# Side-chain swaps in a minibinder against a bacterial MmcQ/YjbR family DNA-binding protein

Target, an MmcQ/YjbR family protein: MNLAQLRNYFTTKAGSFEDFPFDETTMVIKIQNKMFALIALEKDPLEISLKCDPYLAESFRTQYKAVSAGYHLNKRHWNSIVLDGSIPNKVVLEMIDHSYQLVFDKLTKKNKAEIEKLIEE

Starting binder, 69 residues: SLLELLKEALENGDARGFVKAFKILMKKAKKEGDKKMQRKLKKMMKKMAKQMDDDEGEFMLKHFKDLIQ

Predicted complex (target, then binder):
């Protein structure tokens, strides 16, 4: 999975937008100013960090060598995934969906409603 | 001045502008052995991180750890 495919998939996540909060090589994807994905653009293969349920995160780390504890992030709640082709693209997209949902579920009622209005359009 | 730009970025919550100015100022402070400026800059970085989302703030502090040691 390459950067163009990732960017295209992120456009399907309502309310998501790209940001470069620190430098030109750390891309962050947010909803309502909350980060749900971080992409290290200088790495080859690409590395993506995603929020994950702690039990599911441990399961992924056991199942896939390409999955490790979140790099420079909370090790319990974040995984870092090397996109080296060893993990099926469908599984990577499911990890993205899971991260998005976890962050969305923690938004305030007002902020959730703002995003849901974008879906109705 | 660059220090004024850093302070403005902190006040406005502009993390990218903050990091650009911080890198230059901290490198200079270390080269000159200015420990007082280094402590001031470290305090400002921590203050910037607290204004951000918790995950973003944690990433910033850890990612730039070598500069703030």
């Amino acid at each position: 999975m390459n950067l163009a495919q990732l960017r295209n998939y992120f456009t399907t996540k309502a309310g998501s937008f790209e940001d470069f909060p620190f430098d030109e090589t750390t891309m962050v994807i947010k909803i309502q100013n909350k980060m749900f994905a971080l992409i290290a653009l200088e790495k080859d293969p690409l590395e993506i960090s995603l929020k994950c349920d702690p039990y599911l995160a441990e399961s992924f780390r056991t199942q896939y060598k390409a999955v490790s504890a979140g790099y420079h992030l909370n090790k319990r709640h974040w995984n870092s995934i090397v996109l080296d082709g060893s993990i099926p693209n469908k599984v990577v997209l499911e990890m993205i969906d899971h991260s998005y949902q976890l962050v969305f579920d923690k938004l305030t009622k007002k902020n959730k409603a703002e995003i849901e209005k974008l879906i109705e359009e | 001045s660059l220090l004024e730009l850093l302070k403005e970025a902190l006040e406005n919550g502009d993390a990218r502008g903050f990091v650009k100015a911080f890198k230059i100022l901290m490198k200079k402070a270390k080269k000159e052995g200015d420990k007082k400026m280094q402590r001031k800059l470290k305090k400002m970085m921590k203050k910037m991180a607290k204004q951000m989302d918790d995950d973003e703030g944690e990433f910033m502090l850890k990612h730039f750890k070598d500069l703030i040691q």

All structures and outcomes here were computed rather than measured, so they remain plausible but untested predictions.

The site included two target loops, Phe20 to Glu24 and Tyr71 to Asn74, and neighbouring strands. Binder helix 2 met the first loop through Arg16 and Val19. Helix 4 spanned both, with its Phe59 against target Phe22, Thr26, Leu38, His72 and Leu73. Binder Asp53, Asp55 and Glu56 formed salt bridges with target Lys34, Lys51 and Lys30, respectively.

## Step 1: Val19Phe/Phe59Trp

Val19Phe/Phe59Trp yielded a binder predicted to grip the target about as firmly as the starting design. Binder Phe19 touched target Phe22, as valine had. Trp59 kept the old ring's partners and added a backbone-to-backbone hydrogen bond with target His72. Larger groups apparently fitted without net benefit, and neither swap was kept.

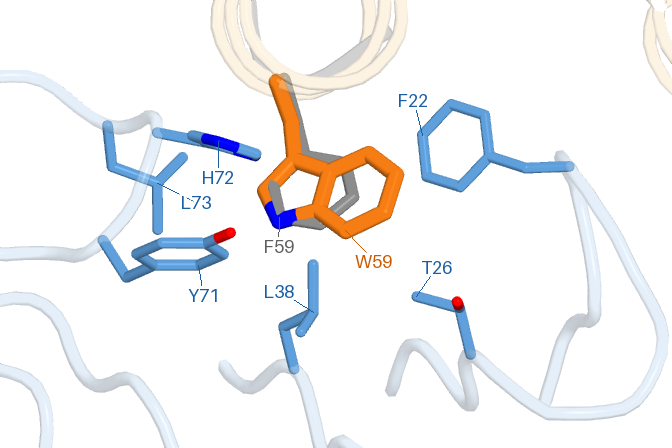
Phe59Trp, with the old side chain gray, the new one orange, and target residues including Phe22, Leu38 and His72 blue. In every panel, a dashed line is a polar contact in that particular model; some don't hold up in repeat predictions, and the text doesn't count them.

## Step 2: Glu56Lys/Phe64Leu

In the Glu56Lys/Phe64Leu variant, modelled binding was about as strong as in the starting design, which stayed. Binder Lys56 turned the salt bridge with target Lys30 into a meeting of like charges, and Leu64 lost contact with target Phe22. New hydrogen bonds from binder His63 and Asp66 to target Asp23 and Tyr71 may have compensated.

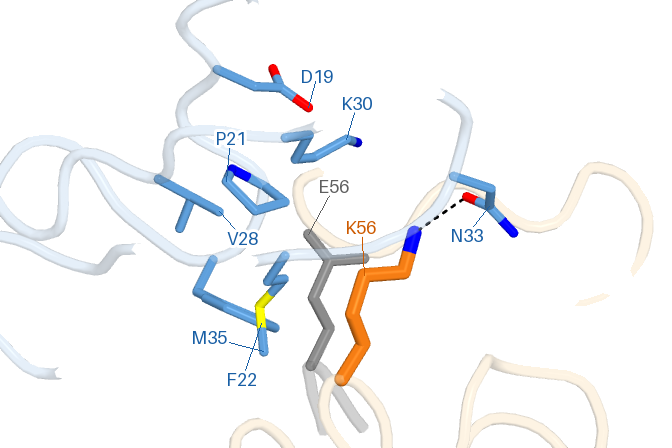
Glu56Lys beside target Asp19, Phe22, Lys30 and Met35.

## Step 3: His63Gln/Phe64Tyr

Predicted affinity after His63Gln/Phe64Tyr was essentially unchanged, and the pair was set aside. Binder Gln63 stayed against target His72 and hydrogen-bonded to it. Tyr64 exchanged contact with target Phe22 for a hydrogen bond to target Asp23, seemingly an even trade of nonpolar packing for polar interactions.

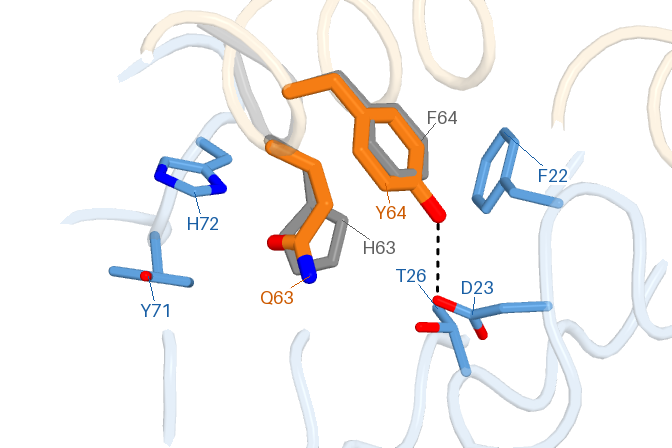
His63Gln/Phe64Tyr with target Phe22, Asp23 and His72.

## Step 4: Glu56Lys/Phe59Val

For Glu56Lys/Phe59Val, computed binding was far weaker than that of the starting design. The binder could not be placed reliably, so its new contacts were unknown. Since Lys56 had been tolerated in step 2, suspicion fell on Val59, probably too small to reach from target Phe22 to Leu73 as phenylalanine had.

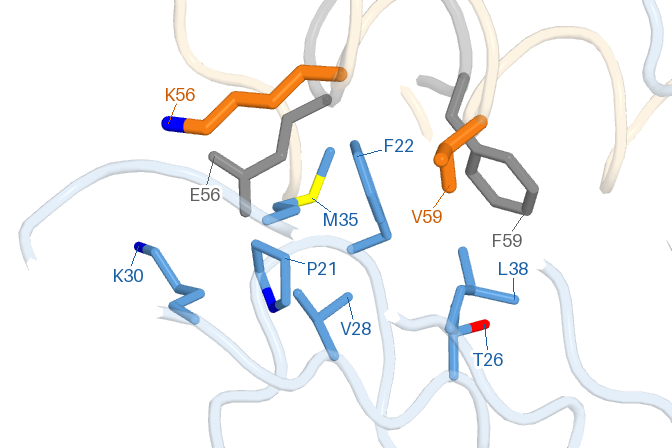
Glu56Lys/Phe59Val with target Phe22, Lys30 and Leu38.

## Step 5: Asp53Ser/Glu56Leu

The binder bearing Asp53Ser/Glu56Leu was expected to stick about as well as the starting design and was not adopted. The salt bridges to target Lys34 and Lys30 disappeared. Perhaps offsetting this, binder Leu56 lay against target Pro21, Phe22 and Met35, while binder Arg16 hydrogen-bonded to the target backbone at Phe20 and Asp23.

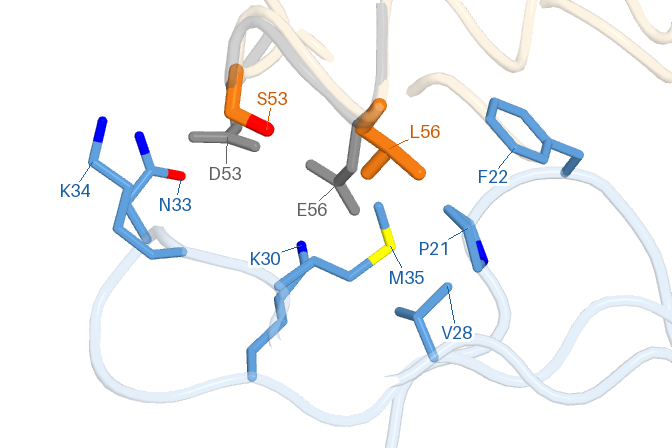
Asp53Ser/Glu56Leu near target Pro21, Lys30, Lys34 and Met35.

## Step 6: Glu56Tyr/Phe59His

Glu56Tyr/Phe59His made predicted binding worse than in the starting design. Binder Tyr56 replaced its salt bridge with hydrogen bonds to target Asp19 and Lys30, and reached target Pro21 and Val28. His59 bonded to the backbone of target His72 but lost Thr26. Binder Met52 and His63 also slipped off their partners, so the losses may have outweighed the gains.

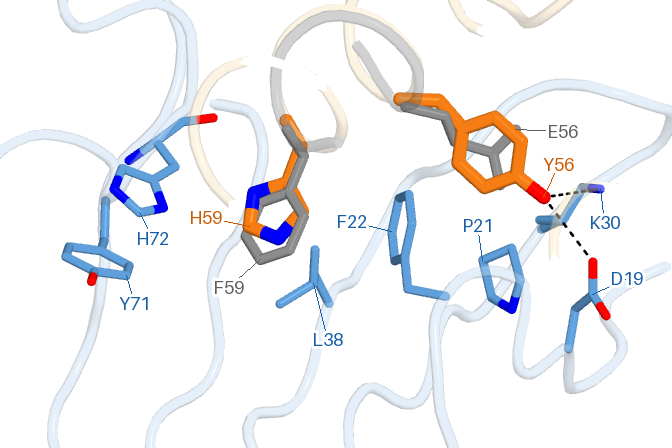
Glu56Tyr/Phe59His among target Asp19, Phe22, Lys30 and His72.

## Step 7: Val19Leu/Phe59His

Val19Leu/Phe59His gave a modelled grip about as firm as that of the starting design, which remained the best design so far. Binder Leu19 still touched target Phe22, and His59 again traded target Thr26 for a hydrogen bond to His72. This time binder Glu58 and Lys62 bonded to the target backbone at Asn74 and Leu73, possibly making up for the smaller ring.

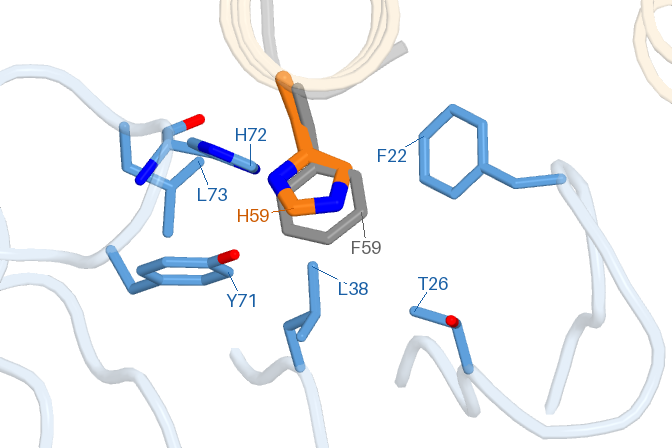
Phe59His with target Phe22, Thr26, His72 and Leu73.

## Step 8: Asp55Asn/Met60Trp

In the Asp55Asn/Met60Trp variant, the predicted association was weaker than in the starting design. Neutral Asn55 preserved the binder's contacts with target Trp78 but lost the salt bridge to target Lys51. Trp60 still met target Phe22, while binder Met52 no longer did. Either the missing charge or the added bulk could have been responsible.

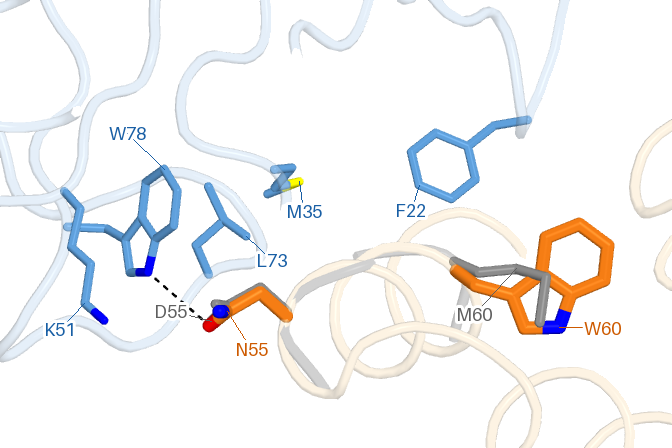
Asp55Asn/Met60Trp beside target Phe22, Lys51 and Trp78.

## Step 9: Glu58Asp/His63Tyr

Computed affinity after Glu58Asp/His63Tyr stayed near that of the starting design, and neither swap was retained. The binder's shorter Asp58 fell away from target Leu73. Tyr63 remained against target His72 and gained a hydrogen bond to target Asp23, so the effects may have cancelled.

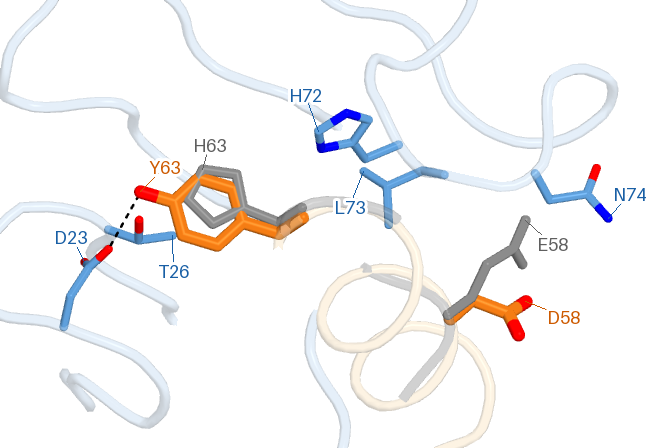
Glu58Asp/His63Tyr with target Asp23, His72 and Leu73.

## Step 10: Glu56Asp/Met60Leu

With Glu56Asp/Met60Leu, binding was predicted to be weaker than that of the starting design. Binder Asp56 kept the salt bridge to target Lys30 but no longer reached target Phe22. Leu60 touched that ring as methionine had, whereas binder Met52 left it. Thinner packing around the ring was a plausible cause.

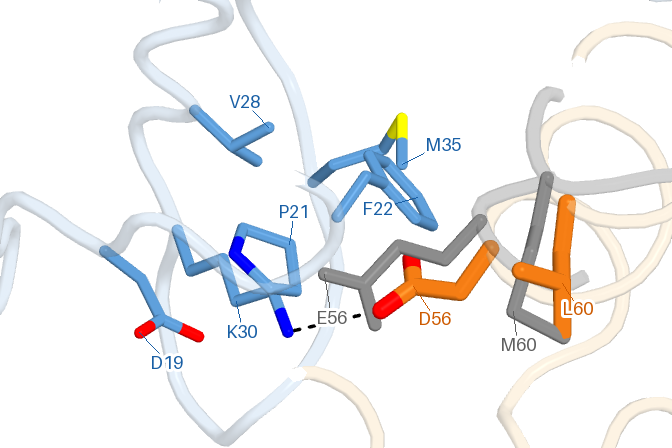
Glu56Asp/Met60Leu near target Phe22, Lys30 and Met35.

## Step 11: Ala15Arg/Glu56Ile

The binder carrying Ala15Arg/Glu56Ile was expected to hold on about as well as the starting design, which again stayed. Where alanine had only grazed target Pro21, Arg15 bonded to its backbone and paired with target Asp19. Binder Ile56 gave up the salt bridge to target Lys30, and binder Arg16 lost its backbone bond to Pro21, perhaps erasing the gain.

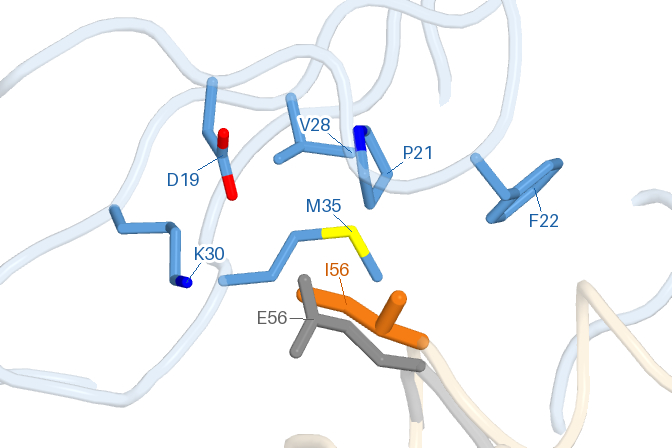
Glu56Ile with target Pro21, Phe22, Lys30 and Met35.

## Step 12: Val19Ser/Lys23Arg

Val19Ser/Lys23Arg made predicted binding far better than in the starting design, and this variant became the best design so far. Binder Ser19 kept valine's contact with target Phe22 and added a hydrogen bond to the backbone of target Pro21. Arg23 bonded to the backbone of target Phe22, whereas lysine had found no lasting partner.

Binder Ala15 settled against target Pro21, and binder His63 engaged target Phe22 and Asp23, although binder Arg16, Met52 and Asp53 gave up some contact. Loops often leave backbone groups free for hydrogen bonding, and satisfying them probably helped here. Neither swap was tried alone, so the credit belonged to the pair.

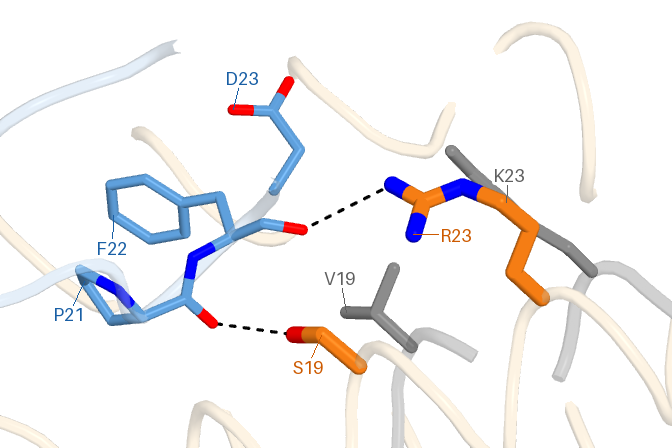
Val19Ser/Lys23Arg beside target Pro21, Phe22 and Asp23.

## Step 13: Glu56Val/Met60Gly

Glu56Val/Met60Gly produced a binder modelled to grip far less firmly than the best design so far. Val56 lost the salt bridge to target Lys30, and Gly60 scarcely reached target Phe22. The hydrogen bonds from binder Ser19 and Arg23 also vanished. Glycine, which lacks a side chain and tends to destabilize helices, may have loosened the whole patch.

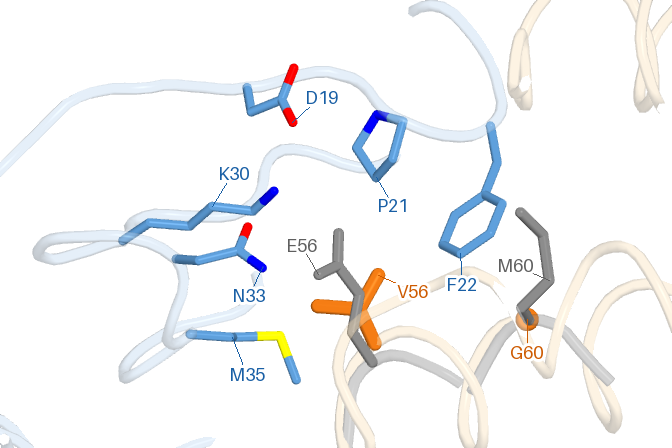
Glu56Val/Met60Gly with target Phe22, Lys30 and Met35.

## Step 14: Ser19Met/Lys20Tyr

In the Ser19Met/Lys20Tyr variant, computed binding was far weaker than in the best design so far. Binder Met19 touched target Phe22 but lacked serine's hydrogen bond to target Pro21, and binder Arg23 lost its bond too. Tyr20 found no steady partner, where lysine had brushed target Glu24. This supported the idea that bonds to the loop's backbone mattered.

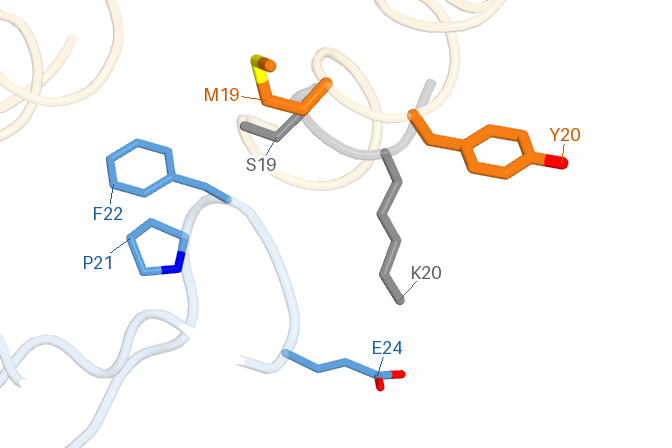
Ser19Met/Lys20Tyr near target Pro21, Phe22 and Glu24.

## Step 15: Phe59Asn/Lys62Gln

Predicted affinity after Phe59Asn/Lys62Gln fell far below that of the best design so far. No trustworthy arrangement of the complex emerged. Binder Lys62 had rested on target His72 and Phe59 had bridged both target loops, a role that small, polar asparagine was unlikely to fill.

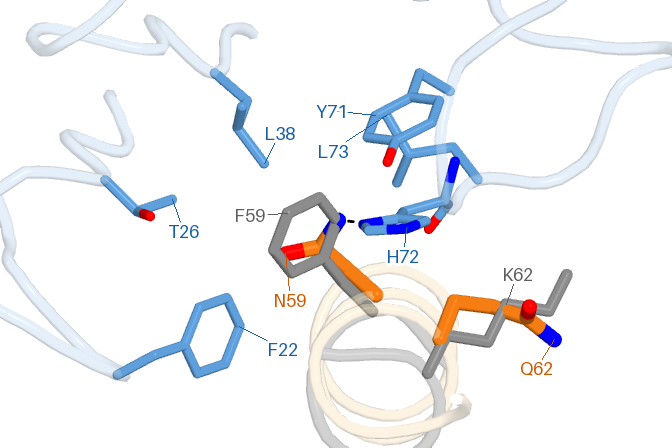
Phe59Asn/Lys62Gln with target Phe22, Leu38 and His72.

## Step 16: Glu58Met/Met60Leu

For Glu58Met/Met60Leu, modelled binding was stronger than that of the best design so far, and both swaps were carried forward alongside Ser19 and Arg23. Binder Met58 extended the contact with target Leu73 to Asn74, Leu60 stayed on target Phe22, and binder His63 packed against target Asp23.

Nonpolar methionine plausibly suited the target's leucine better than glutamate had. Leu60 had also appeared in the weaker variant of step 10, a reminder that a pair's outcome says only so much about either member.

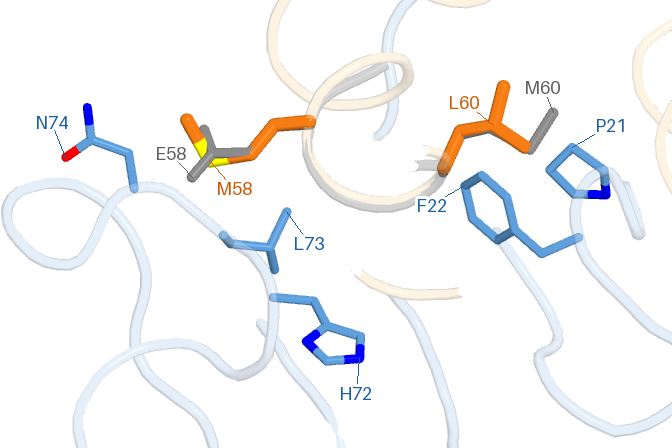
Glu58Met/Met60Leu beside target Phe22, Leu73 and Asn74.

## Step 17: Gly13Asn/Ala21Phe

The binder bearing Gly13Asn/Ala21Phe was expected to stick about as well as the best design so far. Neither binder position, 13 in a loop or 21 in helix 2, made sustained target contact before or after, which probably explained the tie. The swaps were dropped.

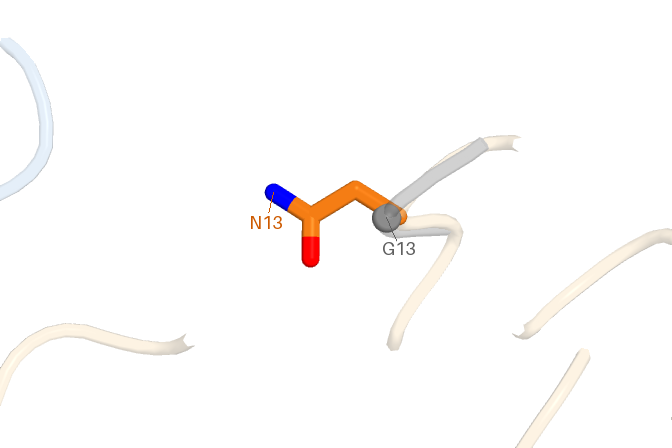
Gly13Asn, with no target residue near enough to draw.

## Step 18: Ala15Arg/Lys62Ile

Ala15Arg/Lys62Ile made predicted binding far worse than in the best design so far. Binder Arg15 stayed on target Pro21 and hydrogen-bonded to target Asn33, but now sat near the target's positive Lys30 instead of pairing with Asp19 as in step 11. Ile62 still touched target His72, while binder Phe59 and His63 lost target Tyr71 and Phe22, respectively. Repulsion may have contributed, though neither swap was isolated.

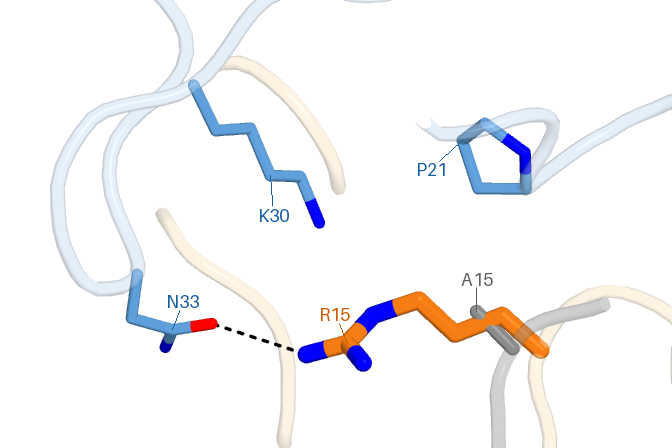
Ala15Arg with target Pro21, Lys30 and Asn33.

## Step 19: Phe59Asn/His63Arg

Phe59Asn/His63Arg yielded a computed grip far less firm than that of the best design so far. Binder Asn59 bonded to the backbone of target His72 but lost target Thr26, Leu38 and Tyr71. Arg63 formed a salt bridge with target Asp23, where histidine had made a hydrogen bond. These polar gains apparently could not replace the ring's packing.

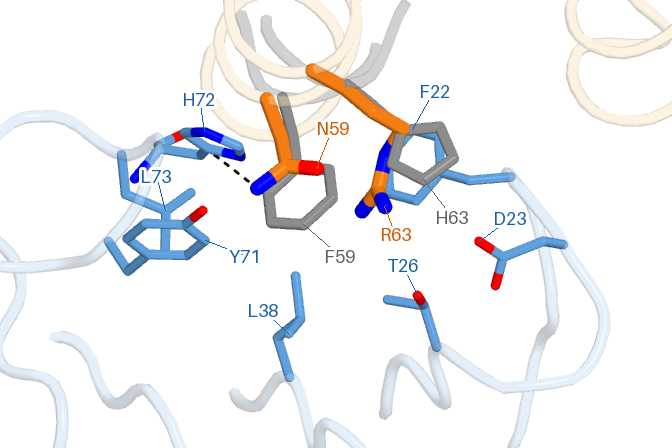
Phe59Asn/His63Arg among target Asp23, Thr26, Leu38 and His72.

## The resulting design

The best design overall came from step 16. It carried Val19Ser/Lys23Arg/Glu58Met/Met60Leu and was predicted to bind far better than the start, with a confidently modelled interface.

Final sequence: SLLELLKEALENGDARGFSKAFRILMKKAKKEGDKKMQRKLKKMMKKMAKQMDDDEGMFLLKHFKDLIQ

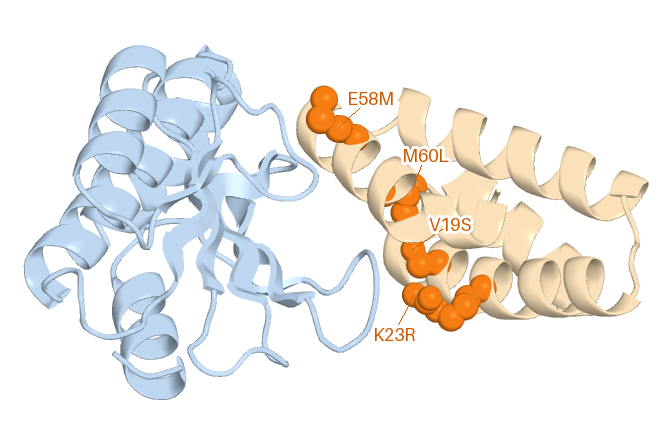
The final complex, with the target pale blue, the binder pale orange and the swapped side chains as orange spheres.

## What this target wants from a binder

The predictions favored an aromatic ring at binder position 59, between target Phe22, Leu38 and Leu73. Phenylalanine served, tryptophan was tolerated and histidine gave mixed results. Beside it, they favored nonpolar Met58 against target Leu73 and Asn74, with a medium-sized nonpolar residue at 60 against target Phe22.

On binder helix 2, they favored Ser19 together with Arg23. Serine's hydrogen bond to the backbone of target Pro21 persisted in the final interface, while Arg23 was no longer among the contacts, leaving its role less certain. Binder Asp55, facing target Lys51 and Trp78, appeared worth keeping, whereas the salt bridges from binder positions 53 and 56 could be traded for other contacts.

Since all swaps came in pairs, the warnings remained inferences. The predictions argued against valine or asparagine at binder position 59, glycine or tryptophan at 60, giving up the hydroxyl at 19, and placing a positive charge at 15 next to target Lys30.